The target is bacterial orotate phosphoribosyltransferase.

Target sequence: MRCLNCRCFSIKTFCKSCKKILSEHTLSKREFNGFKVYSFYKYSDIKNLIHSKHHLHGVFIYKNLAKLSFTKFAKTFKFNQKILAIPLDDNIKSDYSHTAILAKALNSSEIKPIYNALRANSYVKYSGKSLKFRLKNKRDFKIFKKINKPVILVDDLITTGSTMKEAFKVCQKAGINVLFGLTLADAKE

Starting binder sequence: DDDDERLIRRMARSNAALIRRSPEARRRHFRQIVEYDLELEEFRRYLRLLLRKLGIDYAEVRREVQ

Computed backbone of the complex, before any changes:
């Protein structure tokens, strides 16, 4: 077997060296009007691992990477009440989604993942609108479940922050207490 | 472990159904299976289950890609 990160011969999914590097996190932070989003990695450092979501094996890569990041975080996180982890846009049609895998990795005594709760509204009504309008459409997130506990919003990548900001805004309008966002990687420019 | 097994079974069921109904999906999946060096043990277990559901072996997958 080869290490998923460095491609050296390994009996483990990540070799000892890569596992050590990938387990050491200096969380980066984005902030948007008091809403904070933390990320475990720089996108440039794990770009090929993130890109795997476009291939059949990517689900397993995300699962293994989440063990070194999201699961490790959940083991030390203390909040003194039950909170929910909500993956962004975890499609109802799929029995598996990459954001749902990350949220599942947070499962602990204090954190419970809730699936199919916050999804993009796929219906877009066009009344003579141009292609340019369609390319600029926002995600238009909707909440599909009752949420009575504080939440962590989960995604795999933050770029401009627009996806996380829109999800936060929808939750805030619904009276949901969003503690912070948590992503696998930050693609800071 | 039990969550891993459930994920593998769901993926194999879903992708077998897709492969049966879509020649394009079949070609894309088989090409990825052959081109990606099956280095991940969970993916090898998935592949065994997928091919069993399709009633074919890996030699047939390789032949179809060529």
């Amino acid at each position: 077997m080869r290490c998923l990160n460095c491609r050296c011969f390994s009996i483990k999914t990540f070799c000892k060296s890569c596992k050590k590097i990938l387990s050491e996190h200096t969380l980066s932070k984005r902030e948007f009007n008091g809403f904070k989003v933390y990320s475990f990695y720089k996108y440039s450092d794990i770009k090929n691992l993130i890109h795997s979501k476009h291939h059949l094996h990517g689900v397993f890569i995300y699962k293994n990477l989440a063990k070194l990041s999201f699961t490790k975080f959940a083991k030390t996180f203390k909040f003194n009440q039950k909170i929910l982890a909500i993956p962004l846009d975890d499609n109802i049609k799929s029995d598996y989604s990459h954001t749902a895998i990350l949220a599942k990795a947070l499962n602990s005594s204090e954190i419970k993942p809730i699936y199919n709760a916050l999804r993009a509204n796929s219906y877009v009504k066009y009344s003579g609108k141009s292609l340019k309008f369609r390319l600029k459409n926002k995600r238009d997130f909707k909440i599909f479940k009752k949420i009575n506990k504080p939440v962590i919003l989960v995604d795999d990548l933050i770029t401009t922050g627009s996806t996380m900001k829109e999800a936060f805004k929808v939750c805030q309008k619904a009276g949901i207490n969003v503690l912070f966002g948590l992503t696998l990687a930050d693609a800071k420019e | 472990d039990d969550d891993d097994e459930r994920l593998i079974r769901r993926m194999a069921r879903s992708n077998a159904a897709l492969i049966r109904r879509s020649p394009e999906a079949r070609r894309r999946h088989f090409r990825q299976i052959v081109e990606y060096d099956l280095e991940l043990e969970e993916f090898r277990r998935y592949l065994r289950l997928l091919l069993r559901k399709l009633g074919i072996d890996y030699a047939e997958v390789r032949r179809e890609v060529q």

Every structure and binding outcome described here is a computational prediction, not a measurement.

The first variant of the binder is Tyr36Arg/Glu39Phe. Both positions lie in the loop before helix 3, where Tyr36 rests on target His57 and Glu39 on target Met1. In terms of predicted binding, the pair is neither a gain nor a loss. Arg36 keeps the His57 contact and adds a hydrogen bond to target His55, while Phe39 moves to target Leu4. New contacts alone do not guarantee progress, and the starting design remains the parent sequence.

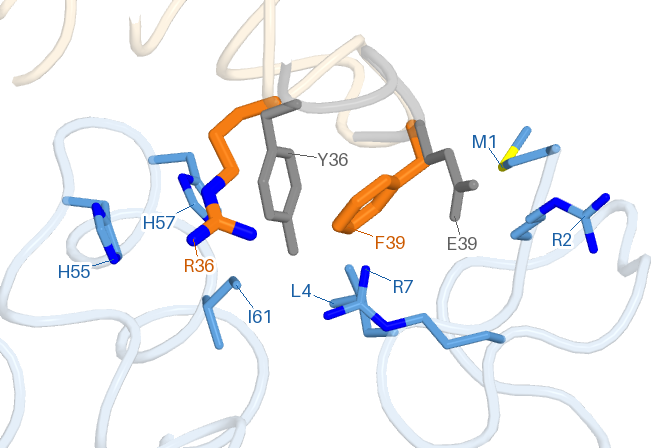
Tyr36Arg/Glu39Phe near target Met1, Leu4, His55 and His57, with old side chains gray, new ones orange and target residues blue. The close-ups each come from a single predicted structure, whose polar contacts are dashed; the discussion ignores those that don't recur across predictions.

Glu42Tyr replaces a helix 3 glutamate that packs against target Phe60. By the model's reckoning, this variant is a weaker binder than the parent sequence. Its pose is uncertain, but a rigid ring may fit poorly where glutamate can bend alongside Phe60.

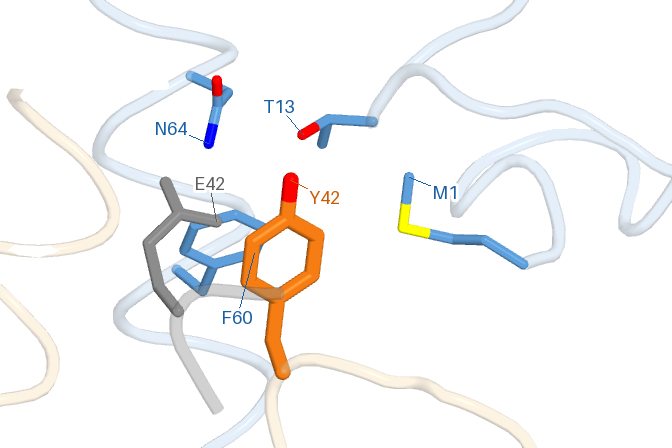
Glu42Tyr beside target Thr13, Phe60 and Asn64.

Consider Met11Phe/Glu41Met. Met11, in helix 1, lies against target Val59, Phe60 and Tyr96, while Glu41, in helix 3, has no lasting target contact. Predicted affinity is neither raised nor lowered. Phenylalanine preserves the nonpolar character of position 11, which may explain the tolerance, though neither new side chain can be placed reliably.

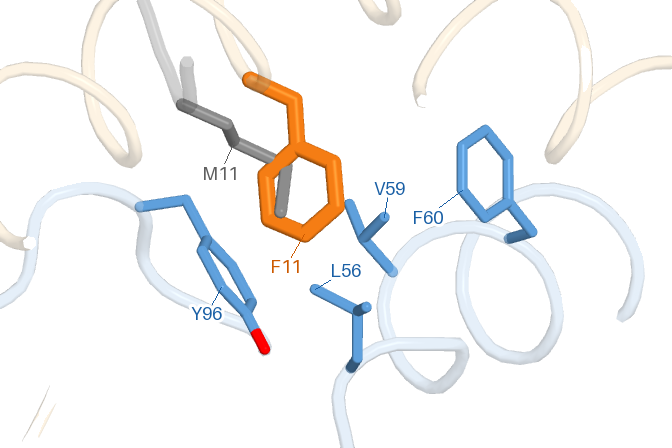
Met11Phe among target Val59, Phe60 and Tyr96.

Asp3Tyr/Glu39Asp changes a helix 1 aspartate that forms a salt bridge with target Lys104, and shortens the loop residue on target Met1. After these substitutions, the binder is expected to match the parent sequence in affinity. Tyr3 packs against target Lys104 and Tyr115, and Asp39 stays on Met1. The binder's Asp1 takes over the salt bridge and its Leu38 reaches target Phe60, perhaps offsetting the lost charge.

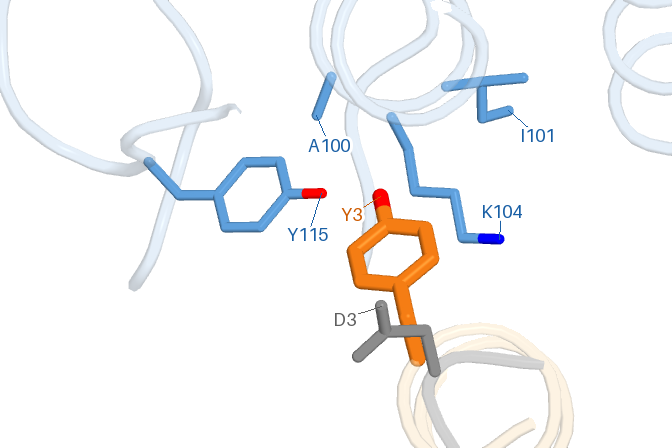
Asp3Tyr near target Lys104 and Tyr115, with the old binder laid onto the new pose.

Leu7Glu/Arg10Tyr alters helix 1, where Leu7 touches target Val59 and Tyr96, and Arg10 forms a salt bridge with target Asp95. Per the model, the pair probably impairs recognition of the target. No dependable pose emerges. Putting a charge against a nonpolar surface could be costly, as could removing an ion pair, and this variant cannot separate the two.

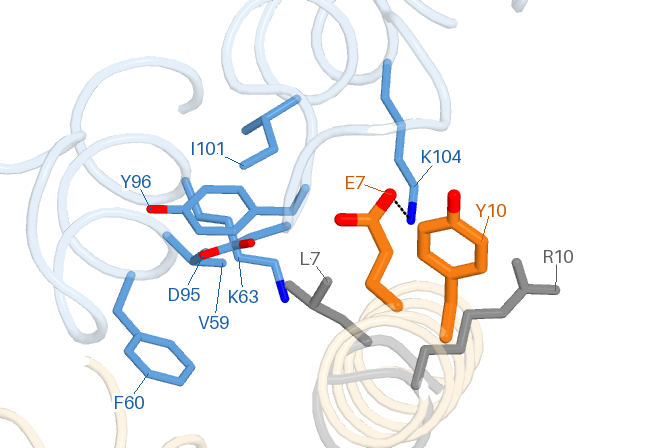
Leu7Glu/Arg10Tyr near target Val59, Asp95 and Tyr96.

Glu39Ser/Glu41Asn removes two of the binder's negative charges, one lying on target Met1 and one without a regular partner. For predicted binding, this is neither an advance nor a setback. The pose is unresolved, but the result suggests that neither charge is essential. The parent sequence is still the starting design.

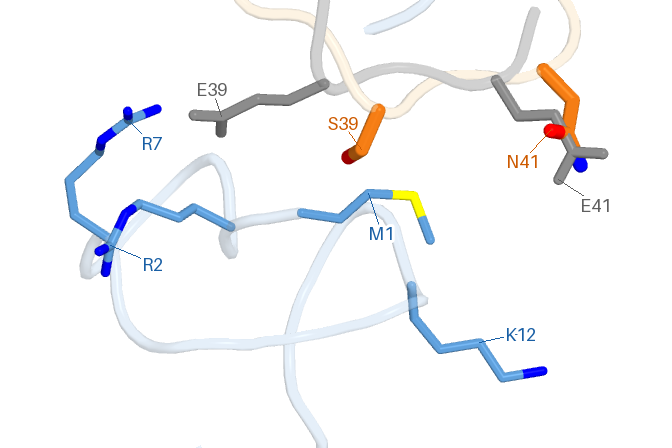
Glu39Ser/Glu41Asn near target Met1, Arg2, Arg7 and Lys12.

Met11Ile/Glu42Ser changes two binder residues that touch target Phe60, with Met11 also reaching Val59 and Tyr96. The model rates this variant a weaker binder than the parent sequence and cannot place it with confidence. Branched isoleucine and small serine both have less reach than the residues they replace, so either may leave that surface poorly covered.

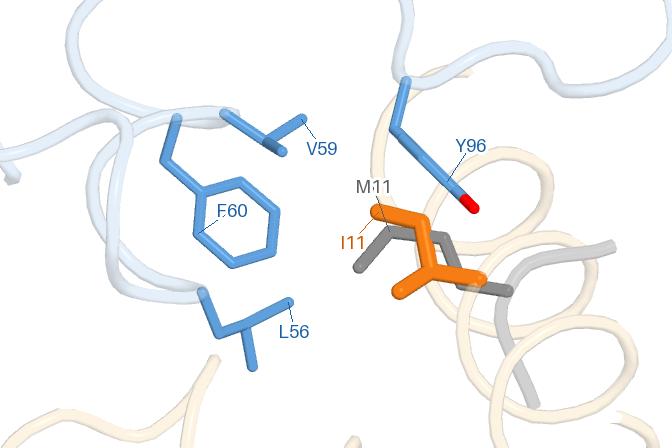
Met11Ile facing target Val59, Phe60 and Tyr96.

Take Arg13Asn/Phe43Trp. Arg13, in helix 1, makes no consistent target contact, whereas Phe43, in helix 3, packs against target Leu56, His57 and Phe60. Computed affinity stays about level with that of the parent sequence. The geometry is uncertain, but the site may accept a larger aromatic ring without rewarding it.

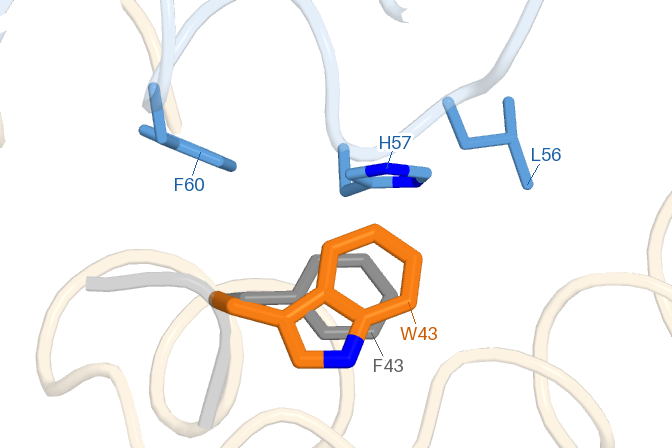
Phe43Trp beside target Leu56, His57 and Phe60.

Asp4Phe/Arg10Pro replaces two salt-bridging residues in helix 1: Asp4 pairs with target Lys63, and Arg10 with target Asp95. With these substitutions, the binder is predicted to lose affinity. There is no reliable pose to inspect. Neither new residue can form an ion pair, and proline, lacking a backbone amide hydrogen, may also disrupt the helix.

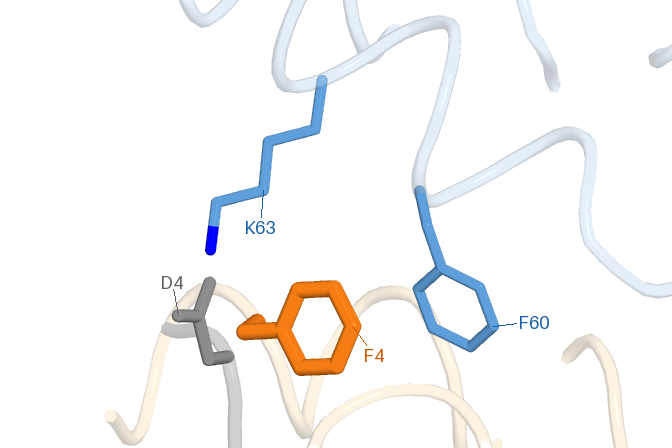
Asp4Phe near target Phe60 and Lys63.

His29Ile/Gln32Glu lies in helix 2. Both original residues touch target Leu56, and Gln32 also packs on target His55 and hydrogen-bonds to the Leu56 backbone. According to the model, the pair probably enhances recognition of the target. The new residues keep the same contacts, so these do not explain the gain. Isoleucine may be a better nonpolar partner for Leu56, or glutamate a better hydrogen-bond acceptor. Both substitutions enter the parent sequence.

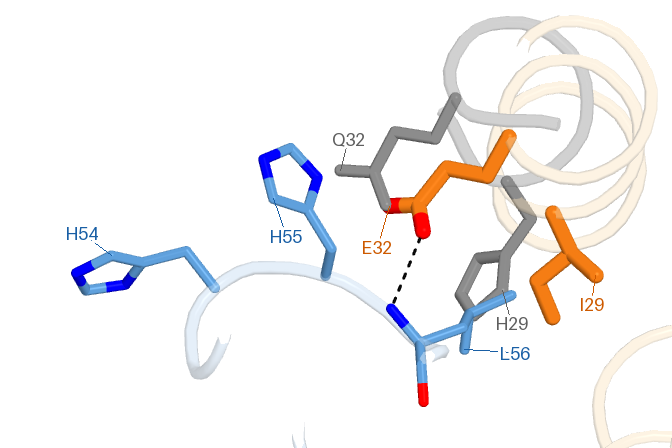
His29Ile/Gln32Glu beside target His54, His55 and Leu56.

Ile19Ala/Glu39Val shrinks a helix 1 residue with no persistent target contact and replaces the loop glutamate on target Met1. In terms of predicted binding, this is a large step backward, and the pose is doubtful. Earlier variants tolerate phenylalanine, aspartate and serine at position 39, so Ile19 may matter by supporting the binder's own fold. A particular problem with valine remains possible.

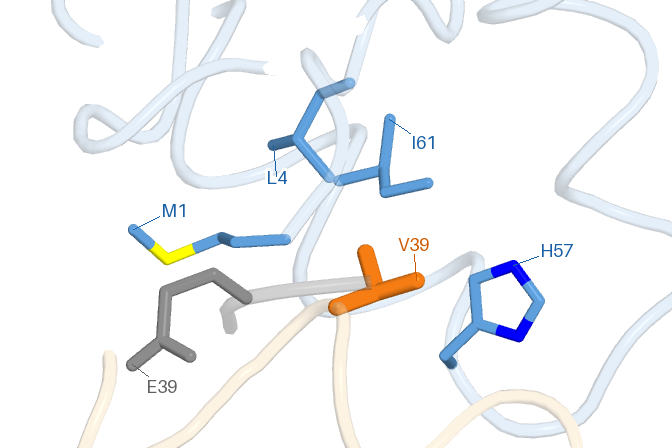
Glu39Val near target Met1, Leu4 and His57, with the variant laid onto the earlier design's pose.

Glu41Pro changes a residue near the start of helix 3 that has no stable hold on the target. By the model's estimate, the variant binds more weakly than the parent sequence. It has no trustworthy pose, and lost contacts offer no explanation. Proline may restrict the backbone in a way that suits the adjoining loop poorly.

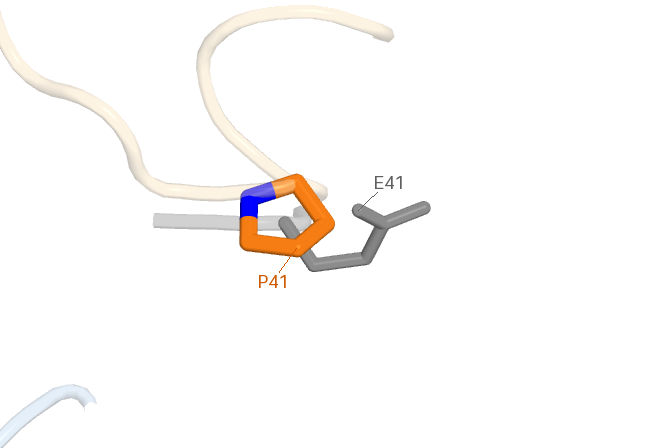
Glu41Pro, with no target residue close enough to be drawn.

Now consider Leu38Val/Glu41Pro, which combines that proline with a change in the loop, where Leu38 currently packs on target Arg2, Leu4 and Arg7. Relative to the parent sequence, predicted affinity is raised. Val38 settles against target His57, and Pro41 touches target Met1. The binder's Tyr36 gains a contact with target His55 and its Asp3 a salt bridge with target Lys63, while its Leu40 leaves target Leu4.

Since proline alone is unfavorable, valine makes the difference in this setting, perhaps by letting the stiffened loop sit differently. Whether it would help without proline is unknown. Both substitutions are carried forward.

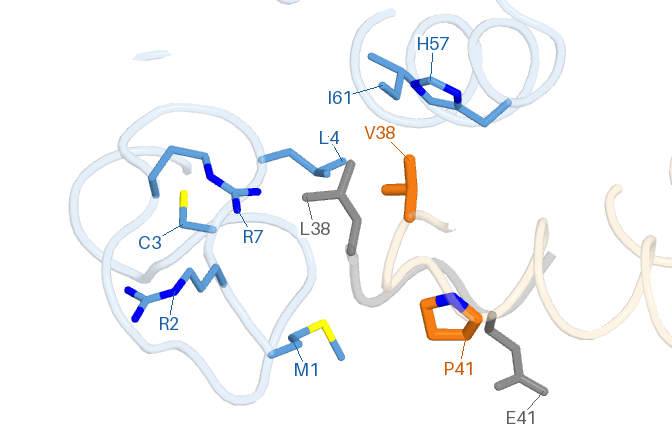
Leu38Val/Glu41Pro near target Met1, Arg2, Leu4, Arg7 and His57.

Ile8Phe/Pro41Arg enlarges a helix 1 residue that packs on target Phe60 and replaces the proline touching target Met1. After this change, the binder is expected to lose affinity relative to the parent sequence. With the pose unsettled, crowding at Phe60 and an altered loop shape are both plausible causes.

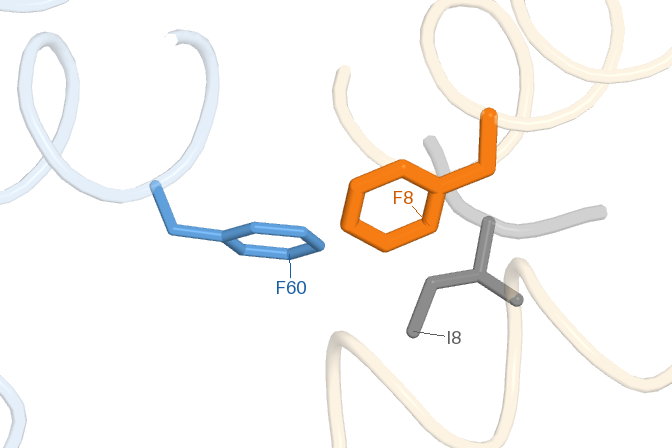
Ile8Phe next to target Phe60.

Ile33Phe/Glu39Arg changes a helix 2 residue that now only grazes target Leu56, and reverses the charge of the loop residue on target Met1. Per the model, recognition of the target probably suffers. Phe33 finds no lasting contact. Arg39 stays on Met1 and hydrogen-bonds to the backbone of target Ile11, and the binder's Val38 reaches target Leu4. However, the binder's Asp3 loses its salt bridge to target Lys63, and its Asp4 stops packing there. The binder may have shifted, favoring the loop at the expense of helix 1.

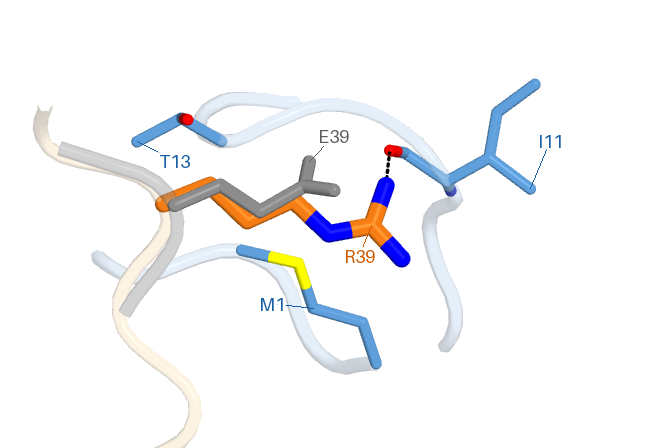
Glu39Arg near target Met1, Ile11 and Thr13, with the old binder laid onto the new pose.

Tyr46Met replaces a helix 3 ring that rests on target Phe60. For predicted binding, this is a large improvement over the parent sequence. Met46 touches both target Leu56 and Phe60. The binder's Leu40 also regains target Leu4, while its Pro41 leaves target Met1. A flexible, nonpolar side chain probably fits this hydrophobic surface more closely than a rigid ring bearing a hydroxyl. Met46 joins the parent sequence.

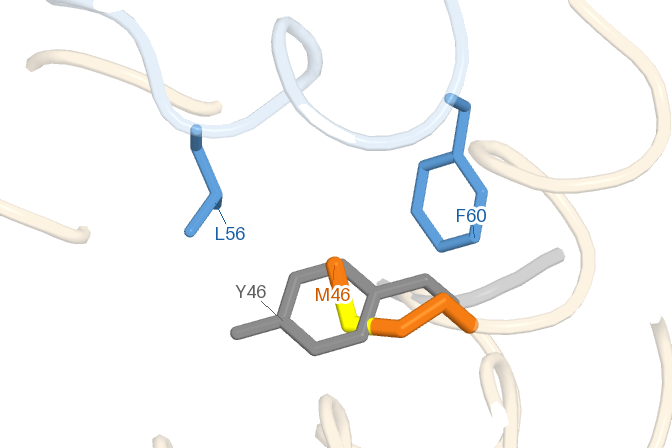
Tyr46Met against target Leu56 and Phe60.

Glu42Tyr is now tried in this updated sequence, where Glu42 still packs against target Phe60. By the model's reckoning, the variant is a much weaker binder than the parent sequence. Again the pose is uncertain. Tyrosine is unfavorable in both backgrounds, which supports the inference that its ring is a poor fit beside Phe60.

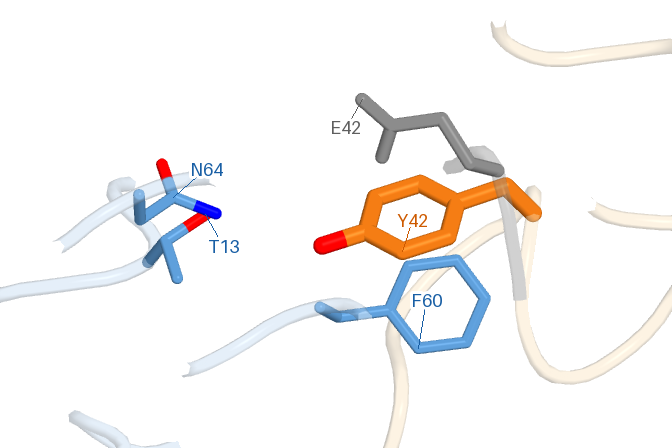
Glu42Tyr near target Thr13, Phe60 and Asn64.

Consider Leu40Thr, at a loop position where leucine packs against target Leu4, Phe60 and Ile61. Predicted affinity is sharply lowered. Thr40 keeps only the Leu4 contact. Being shorter and more polar, threonine probably cannot fill the space between these hydrophobic residues, so Leu40 stays.

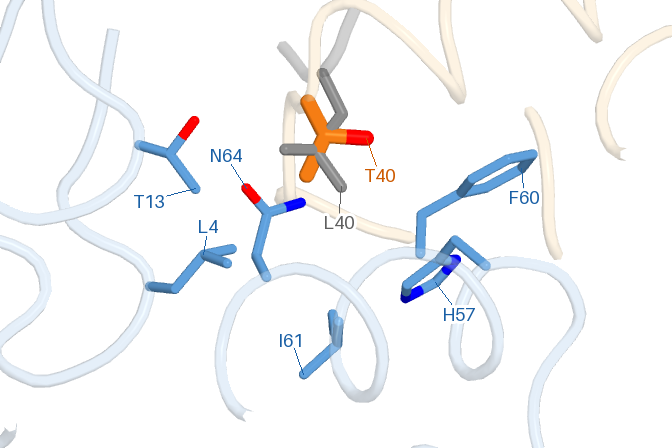
Leu40Thr among target Leu4, His57, Phe60 and Ile61.

The best design overall carries His29Ile/Gln32Glu/Leu38Val/Glu41Pro/Tyr46Met. It is predicted to bind far better than the starting design, and its interface is modelled with confidence.

Final binder sequence: DDDDERLIRRMARSNAALIRRSPEARRRIFREIVEYDVELPEFRRMLRLLLRKLGIDYAEVRREVQ

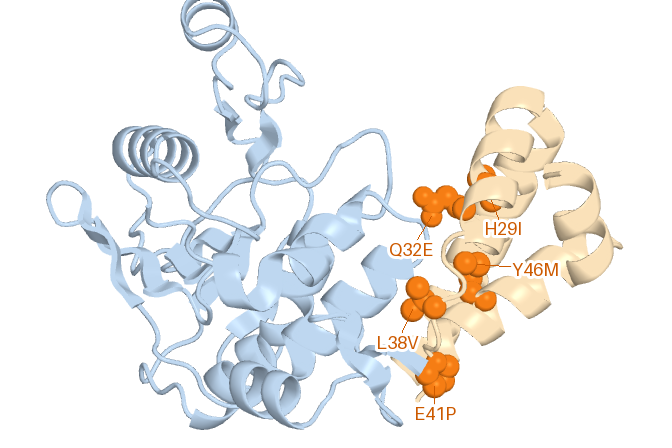
The final complex, with the target pale blue, the binder pale orange and side chains that differ from the start shown as orange spheres.

The predictions favor a binder that surrounds target Phe60 and its neighbors Leu56, Val59 and Ile61 with well-fitted nonpolar side chains. Binder Leu7, Ile8 and Met11 approach from helix 1, Leu40 from the loop, and Phe43 and Met46 from helix 3. The clearest evidence, from single substitutions, supports methionine over tyrosine at position 46, leucine over threonine at 40, and glutamate over tyrosine at 42.

Around this center, the favored design places acidic Asp3 and Asp4 near target Lys63, Lys67 and Lys104. Its Glu32 hydrogen-bonds to target His55 and the Leu56 backbone, and its compact Val38 lies on target Leu4 and His57. Glu32 and Ile29 are supported only as a pair, and Pro41 only alongside Val38.

The predictions argue against a polar, shortened side chain at binder position 40, a tyrosine ring at 42, and proline at 41 without the accompanying loop change. Paired substitutions also suggest caution about charging position 7, replacing Arg10 or trimming Ile19. Extra aromatic bulk brings no predicted gain in any variant tried, so this target appears to reward fit more than size.